# Tuning a nanobody against a Paenibacillus DUF1722 protein

The target, a DUF1722 domain-containing protein: MNQAPQAIPSHLINDRYWKGTLHLFLNHGKLSRFLTDDFIDLQSARIAGDKLKRISAPWSQSEKFLLNLALHLFNERHKVNLSDMDYLDPHNKALAFEALRLRFG

The starting nanobody: EVQLLESGGGEVQPGGSLRLSCAASGFTISIFVMSWYRQAPGKQREWVSTIHVAGGTDYAESVKGRFTISRDNAKNTLYLQMSSLRAEDTAVYYCAAVGVDYSSPKLLHYWGQGTLVTVKP

Modelled complex:
């Protein structure tokens, strides 16, 4: 049942640093396992990026790329090589493009 | 009040089928990562399957090809279709949700109370 429209707080709608990153975490099988307070602290605006990169050492090239993209969209010190999108299947490529759209669009 | 209420468990013969349901209230499942877990007697809880916000699905190796996760966003209900059931599938099955409350902000984690599936020897 649809009630009268409720406004989503504008700071959450326009928080470009979280939008793309959370899209990847909410929709990728490996990343979604780390939607916990140990790794993602929304209150303090922190992601345990170095810990995640250490955990990701044995992951596939596509999984490593999507983690790096999620971290880069939130904190630009994490670098990505866009040519690594060639490792992505169509589903994961669509996730990457939507994350970019949410961050920059 | 948030609630996840599982149903559809029961006794079944080996090779049989069951469909589990998880009715959600107090939040919208379409914006949460929805999962099934199970816990056999004397064992640790184990992950079974997940359906992601955009609809992608993942399965534990032990259930691939036999179980299908799905959801009906209009009914706010998560499903697990189980087929080719085996004795080792005997467990209490739990519905779980993880999402983001953007207004706090914080992660939200919800669990159901479980429904028992018994596959007879």
């Amino acid at each position: 049942m649809n009630q009268a429209p409720q406004a989503i707080p504008s700071h959450l709608i326009n928080d470009r640093y979280w939008k793309g990153t959370l899209h990847l975490f909410l929709n990728h099988g490996k990343l979604s396992r780390f939607l916990t307070d140990d790794f993602i602290d929304l209150q303090s605006a922190r992601i345990a990026g170095d810990k995640l990169k250490r955990i990701s050492a044995p992951w596939s090239q596509s999984e490593k790329f999507l983690l790096n993209l999620a971290l880069h969209l939130f904190n630009e010190r994490h670098k990505v090589n866009l040519s690594d999108m060639d490792y992505l299947d169509p589903h994961n490529k669509a996730l990457a493009f939507e994350a970019l759209r949410l961050r920059f669009g | 009040e948030v609630q996840l209420l599982e149903s559809g468990g029961g006794e079944v013969q080996p090779g049989g089928s069951l469909r589990l349901s998880c009715a959600a209230s107090g939040f919208t499942i379409s914006i949460f990562v929805m999962s099934w877990y199970r816990q056999a007697p004397g064992k640790q809880r184990e992950w079974v399957s997940t359906i992601h916000v955009a609809g992608g699905t993942d399965y534990a190796e032990s259930v691939k090809g036999r179980f299908t996760i799905s959801r009906d966003n209009a009914k706010n209900t998560l499903y697990l279709q189980m087929s080719s059931l085996r004795a080792e599938d005997t467990a209490v099955y739990y519905c779980a949700a993880v999402g983001v409350d953007y207004s706090s902000p914080k992660l939200l984690h919800y669990w159901g109370q479980g429904t028992l599936v018994t596959v007879k020897p």

The site includes target helix residues L12, L22, L26 and N27 and loop residues L35, T36, L42 and Q43. The nanobody's CDR1 and CDR2 loops meet L26 and N27, while CDR3 covers the rest. Numbering runs sequentially along each chain, without an antibody scheme.

All structures and binding effects here are computed from modelled interfaces, not measured. Each round mutates the working design, the best nanobody so far.

## 1. D58->G + Y102->D

Binder D58 in CDR2 grazes target G29, and Y102 in CDR3 rests against target L12 and L22. Does replacing both gain or lose affinity?

Prediction: It loses a great deal. No reliable pose emerges. Putting a charge beside leucines may hurt, but the two effects cannot be separated.

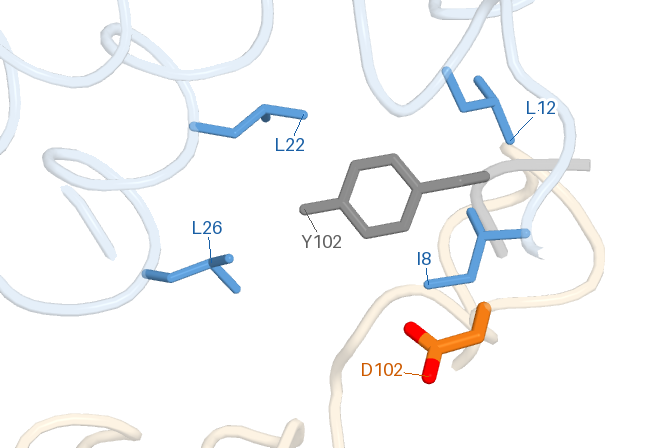
Y102->D on the earlier pose, with the old side chain gray, the new one orange, and target residues including L12 and L22 blue. Throughout, dashed lines are the polar contacts of just the one model drawn; the discussion ignores those that don't recur across predictions.

## 2. H52->W + S103->Y

In CDR2, H52 hydrogen-bonds to the target's L26 backbone and touches N27. In CDR3, S103 brushes target P9. Does enlarging both affect binding?

Prediction: Yes, it weakens it sharply. The placement becomes uncertain, and either large ring could be crowding the interface.

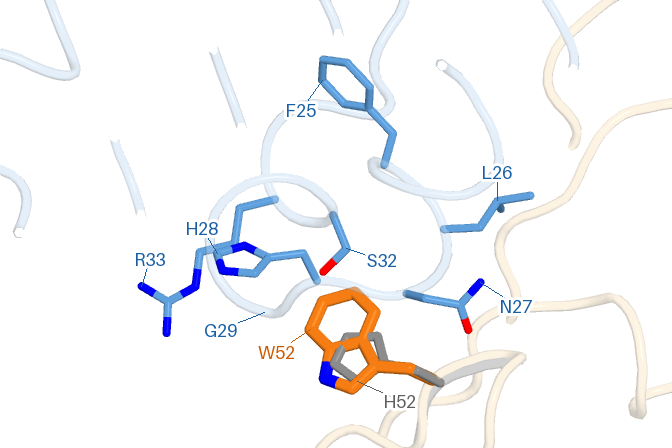
H52->W overlaid on the earlier pose, near target L26, N27 and S32.

## 3. V100->Y

V100 in CDR3 only just reaches target L42. Does tyrosine raise, lower or preserve binding?

Prediction: It lowers it greatly. Without a dependable pose, a shortage of room is only a guess.

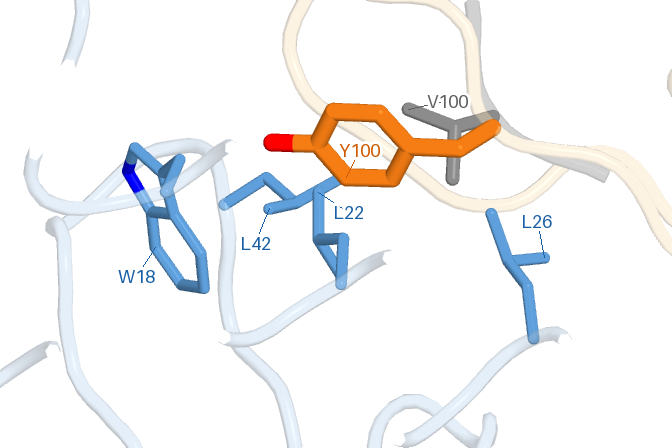
V100->Y on the earlier pose, among target W18, L22, L26 and L42.

## 4. H52->Y + A54->L

Binder H52 contacts target L26 and N27, and its CDR2 neighbor A54 bonds through its backbone to target N27. Is the double mutant stronger or weaker?

Prediction: Much weaker. It finds no convincing pose, perhaps because CDR2 sits too close to accept extra bulk.

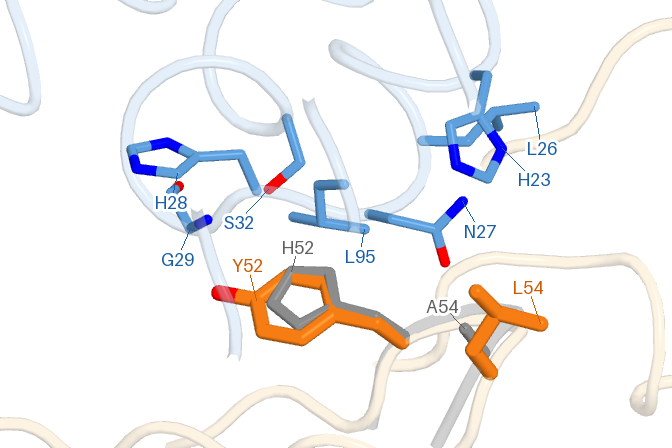
H52->Y + A54->L beside target H23, L26 and N27.

## 5. Y102->W

Binder Y102 lies on target L12 and L22. Does a larger aromatic gain or lose affinity?

Prediction: It loses heavily. The complex is poorly defined, suggesting that aromatic character alone is not enough here.

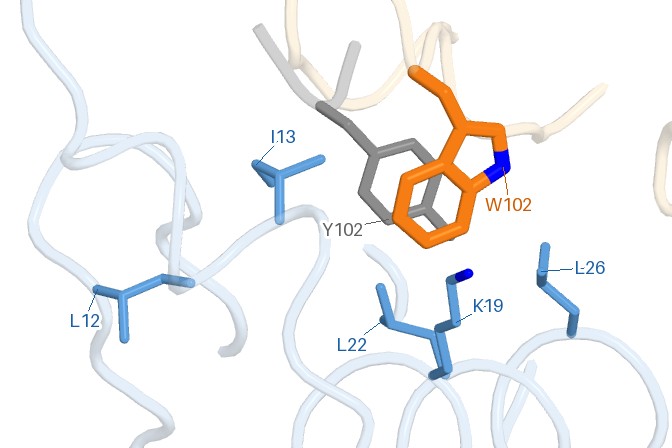
Y102->W near target L12, L22 and L26.

## 6. V100->M

Binder V100 skims target L42. Does methionine do anything to binding?

Prediction: Yes, it weakens it severely, leaving no settled pose. Together with the tyrosine result, this hints at a preference for compact, branched side chains.

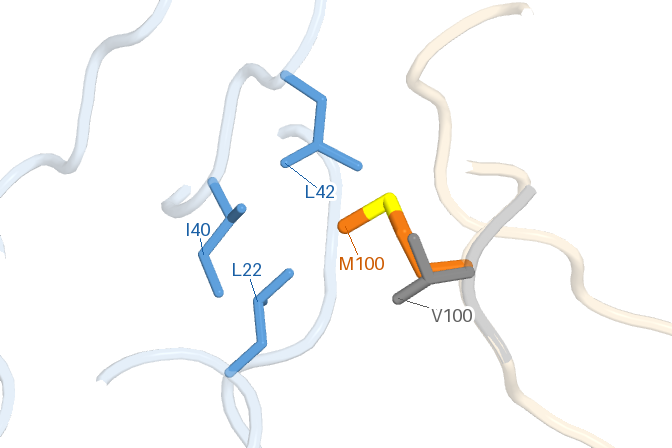
V100->M on the earlier pose, with target L22, I40 and L42.

## 7. A54->S + H109->R

The binder's A54 backbone bonds to target N27, and H109 in CDR3 bonds to the target's L35 backbone. Does this pair raise, lower or preserve binding?

Prediction: It lowers it substantially. There is no trustworthy pose to show which mutation is responsible.

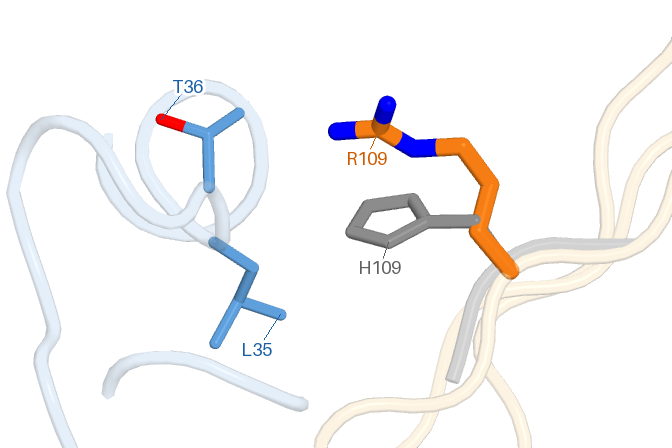
H109->R on the earlier pose, beside target L35 and T36.

## 8. Y102->V + P105->F

Binder Y102 covers target L12 and L22. P105, also in CDR3, touches target L42 and bonds through its backbone to target Q43. Is the variant stronger or weaker?

Prediction: Far weaker. Its placement is unresolved. Lost leucine contact and a reshaped loop are both plausible causes.

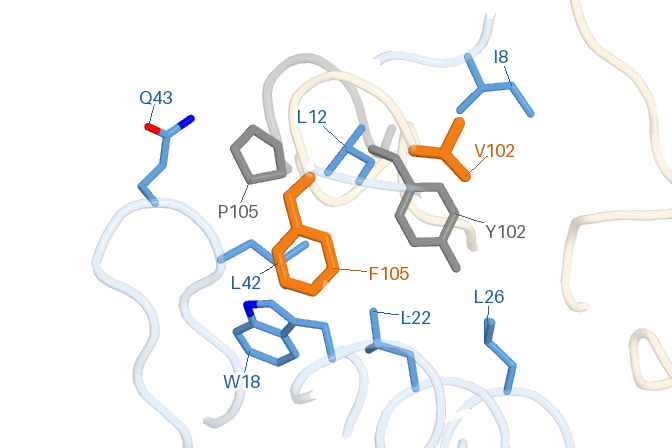
Y102->V + P105->F on the earlier pose, near target L12, L22, L42 and Q43.

## 9. Y102->R

Binder Y102 again starts against target L12 and L22. Does arginine gain or lose affinity?

Prediction: It loses a lot. No clear pose forms, and a charged group probably suits these leucines poorly.

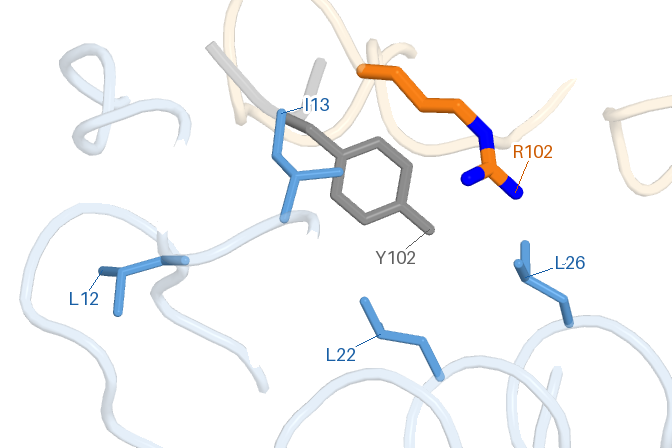
Y102->R with target L12, I13, L22 and L26.

## 10. S103->D

Binder S103 makes only glancing contact with target P9. Does aspartate matter at all?

Prediction: Yes, it weakens binding drastically, and the pose is uncertain. Shielding a charge from water near nonpolar residues may be costly.

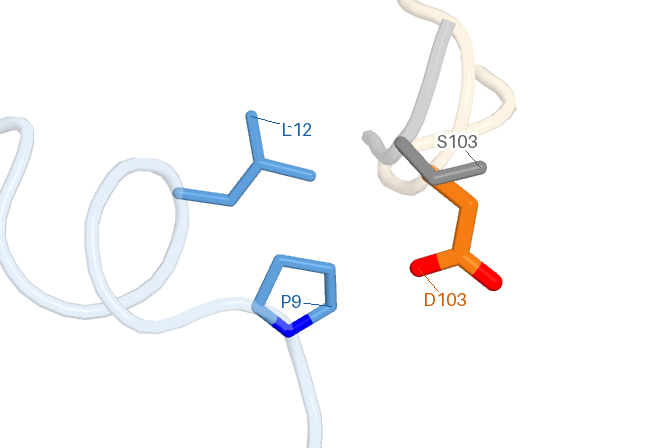
S103->D on the earlier pose, by target P9 and L12.

## 11. A54->H

Binder A54 holds target N27 through a backbone hydrogen bond. Does histidine raise, lower or preserve binding?

Prediction: It lowers it steeply, with no credible pose. A backbone this close to the target may leave little space for a ring.

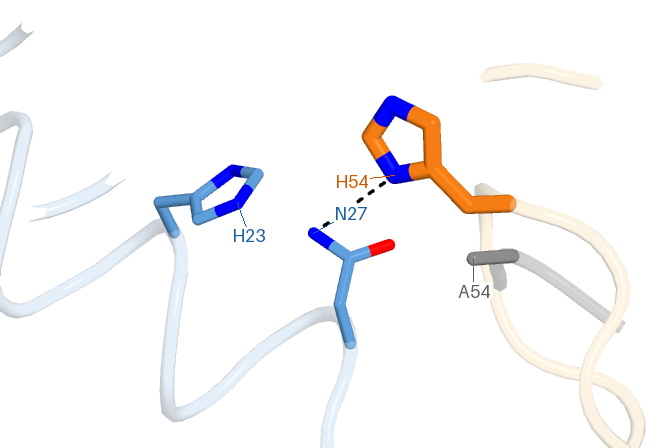
A54->H next to target H23 and N27.

## 12. H52->N

Binder H52 bonds to the target's L26 backbone and leans on N27. Is binding stronger or weaker with asparagine?

Prediction: Stronger, and this becomes the working design. N52 hydrogen-bonds to target S32 and the backbones of target N27 and H28. Binder V53 gains a backbone-to-backbone bond with target L26, and binder V33 and T50 reach target S32, though binder H109 loses its bond to target L35. The small amide, both donor and acceptor, seems to let CDR2 fit more closely against exposed backbone.

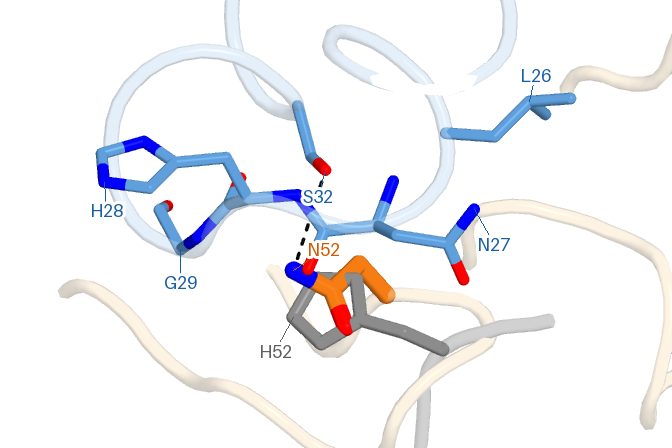
H52->N alongside target L26, N27, H28 and S32.

## 13. G56->N

G56 in CDR2 has no lasting target contact. Does giving it a side chain gain or lose affinity?

Prediction: It gains, and the mutation is kept. N56 hydrogen-bonds to the target's N27 backbone, likely reinforcing the stretch that binder N52 already holds.

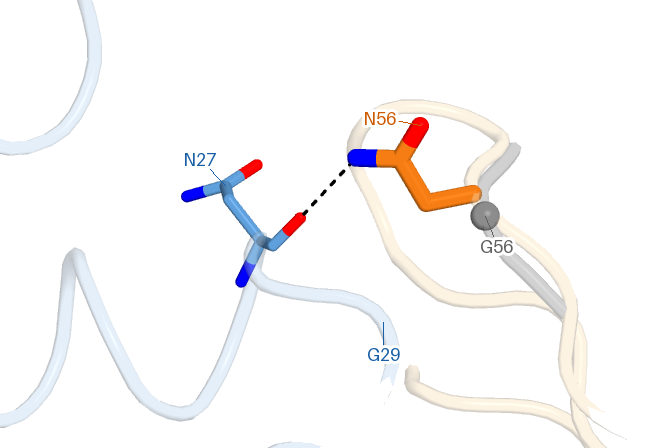
G56->N near target N27 and G29.

## 14. S104->Q

S104 in CDR3 makes no consistent contact with the target. Does glutamine change binding?

Prediction: Not really, so serine stays. Q104 merely brushes target Q43, apparently too lightly to help.

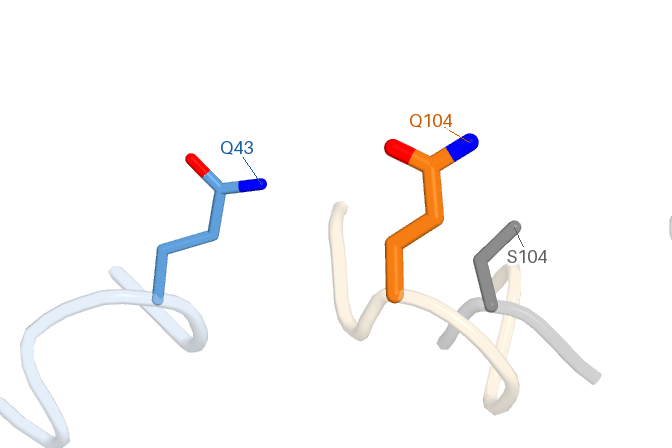
S104->Q beside target Q43.

## 15. V100->I

Binder V100 now sits against target L22. Does isoleucine raise, lower or preserve binding?

Prediction: It roughly preserves it, and the working design keeps valine. I100 touches target L22 and L26. Its valine-like branching may explain why it is tolerated, but the added contact brings no clear benefit.

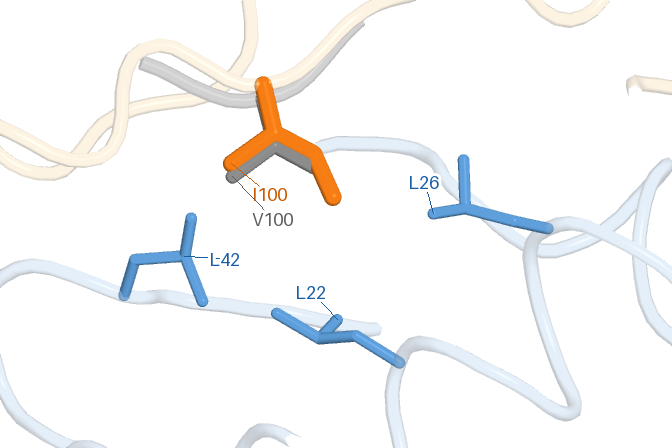
V100->I among target L22, L26 and L42.

## 16. D58->N

Binder D58 now forms a salt bridge with target K30. Is binding stronger or weaker with a neutral amide?

Prediction: Much weaker. N58 scarcely reaches target G29 and K30, and binder L107 loses contact with target L42. Since the two side chains are similar in size, the missing charge is the likely cause.

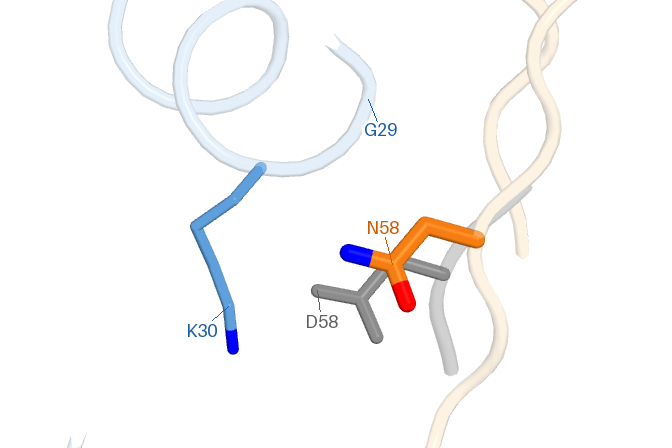
D58->N by target G29 and K30.

## 17. V100->I + Y102->S

Binder V100 contacts target L22, while Y102 now only grazes target L22 and L26. Does the pair gain or lose affinity?

Prediction: It gains, and both mutations carry forward. I100 nestles against target P9 and L22, and S102 lightly touches target P9 and H11. Binder I31 picks up target P5 and Q6, and binder V53 adds target A7.

Isoleucine alone is neutral, so serine appears to contribute, on its own or in partnership. The earlier replacements at 102 remove a well-seated tyrosine, whereas this one removes a loosely engaged ring, possibly making room for the target's N-terminal segment.

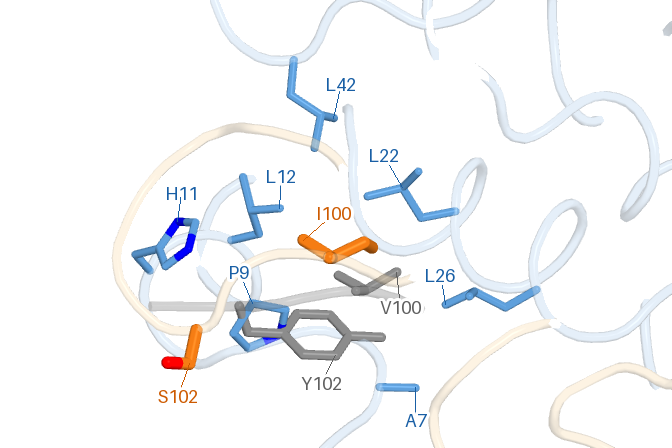
V100->I + Y102->S with target P9, H11, L22 and L26.

## 18. P105->G

Binder P105 rests on target L42 and Q43 and shares a backbone hydrogen bond with Q43. Does glycine affect binding?

Prediction: Yes, it weakens it greatly. G105 hardly meets either residue. Binder D101 and S104 lose their backbone bonds to target H11, although binder K106 gains contact with target Q43. Proline probably supplies both a nonpolar surface and loop stiffness.

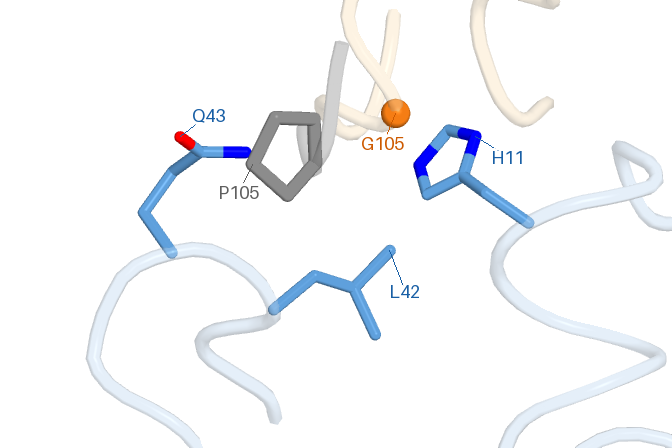
P105->G near target H11, L42 and Q43.

## 19. N52->H

Binder N52 bonds to target S32 and the N27 and H28 backbones. Does restoring histidine raise, lower or preserve binding?

Prediction: It lowers it, so asparagine stays. H52 bonds to the target's L26 backbone and touches N27 and H28, but the amide's bonds vanish. Binder V53 loses its backbone bond to target L26, and binder V33 and A54 lose packing against target S32 and N27. This supports the idea that a small amide seats CDR2 better.

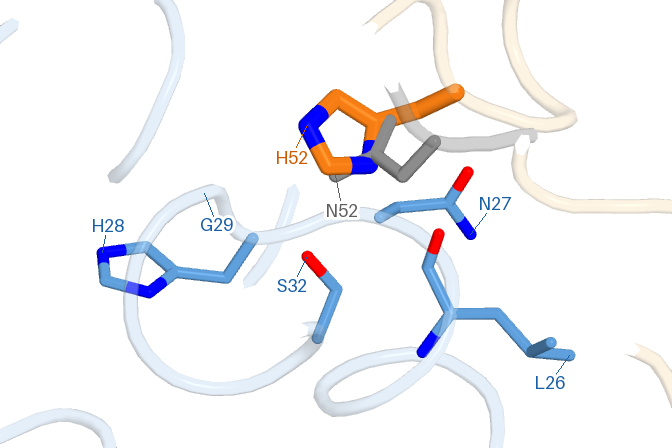
N52->H alongside target L26, N27, H28 and S32.

## The resulting design

The best design carries H52->N + G56->N + V100->I + Y102->S. It has a confidently modelled interface and is predicted to bind far better than the start.

Its sequence: EVQLLESGGGEVQPGGSLRLSCAASGFTISIFVMSWYRQAPGKQREWVSTINVAGNTDYAESVKGRFTISRDNAKNTLYLQMSSLRAEDTAVYYCAAVGIDSSSPKLLHYWGQGTLVTVKP

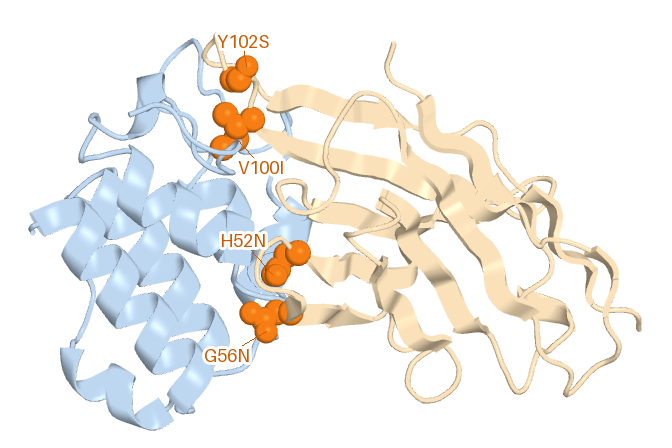
The final complex, with the target pale blue, the binder pale orange and the changed side chains as orange spheres.

## What this target wants

In CDR2, the predictions favor small polar side chains: asparagines at 52 and 56 to hydrogen-bond with the target backbone around N27, and a negative charge at 58 to pair with target K30.

In CDR3, they favor a branched hydrophobic residue at 100 against target L22, and proline at 105 against target L42 and Q43. Serine at 102 is favored alongside I100 once CDR2 has changed. Binder I31, V33, V53, V98 and L107 supply further modelled nonpolar contacts, though no round tests them.

The predictions argue against rings at 52 or 54, tyrosine or methionine at 100, charge at 102, aspartate at 103, neutralizing 58 and loosening 105. Tryptophan at 102 also fares poorly. Many of these warnings come only from the starting design, and a position's preferences may shift as the interface around it changes.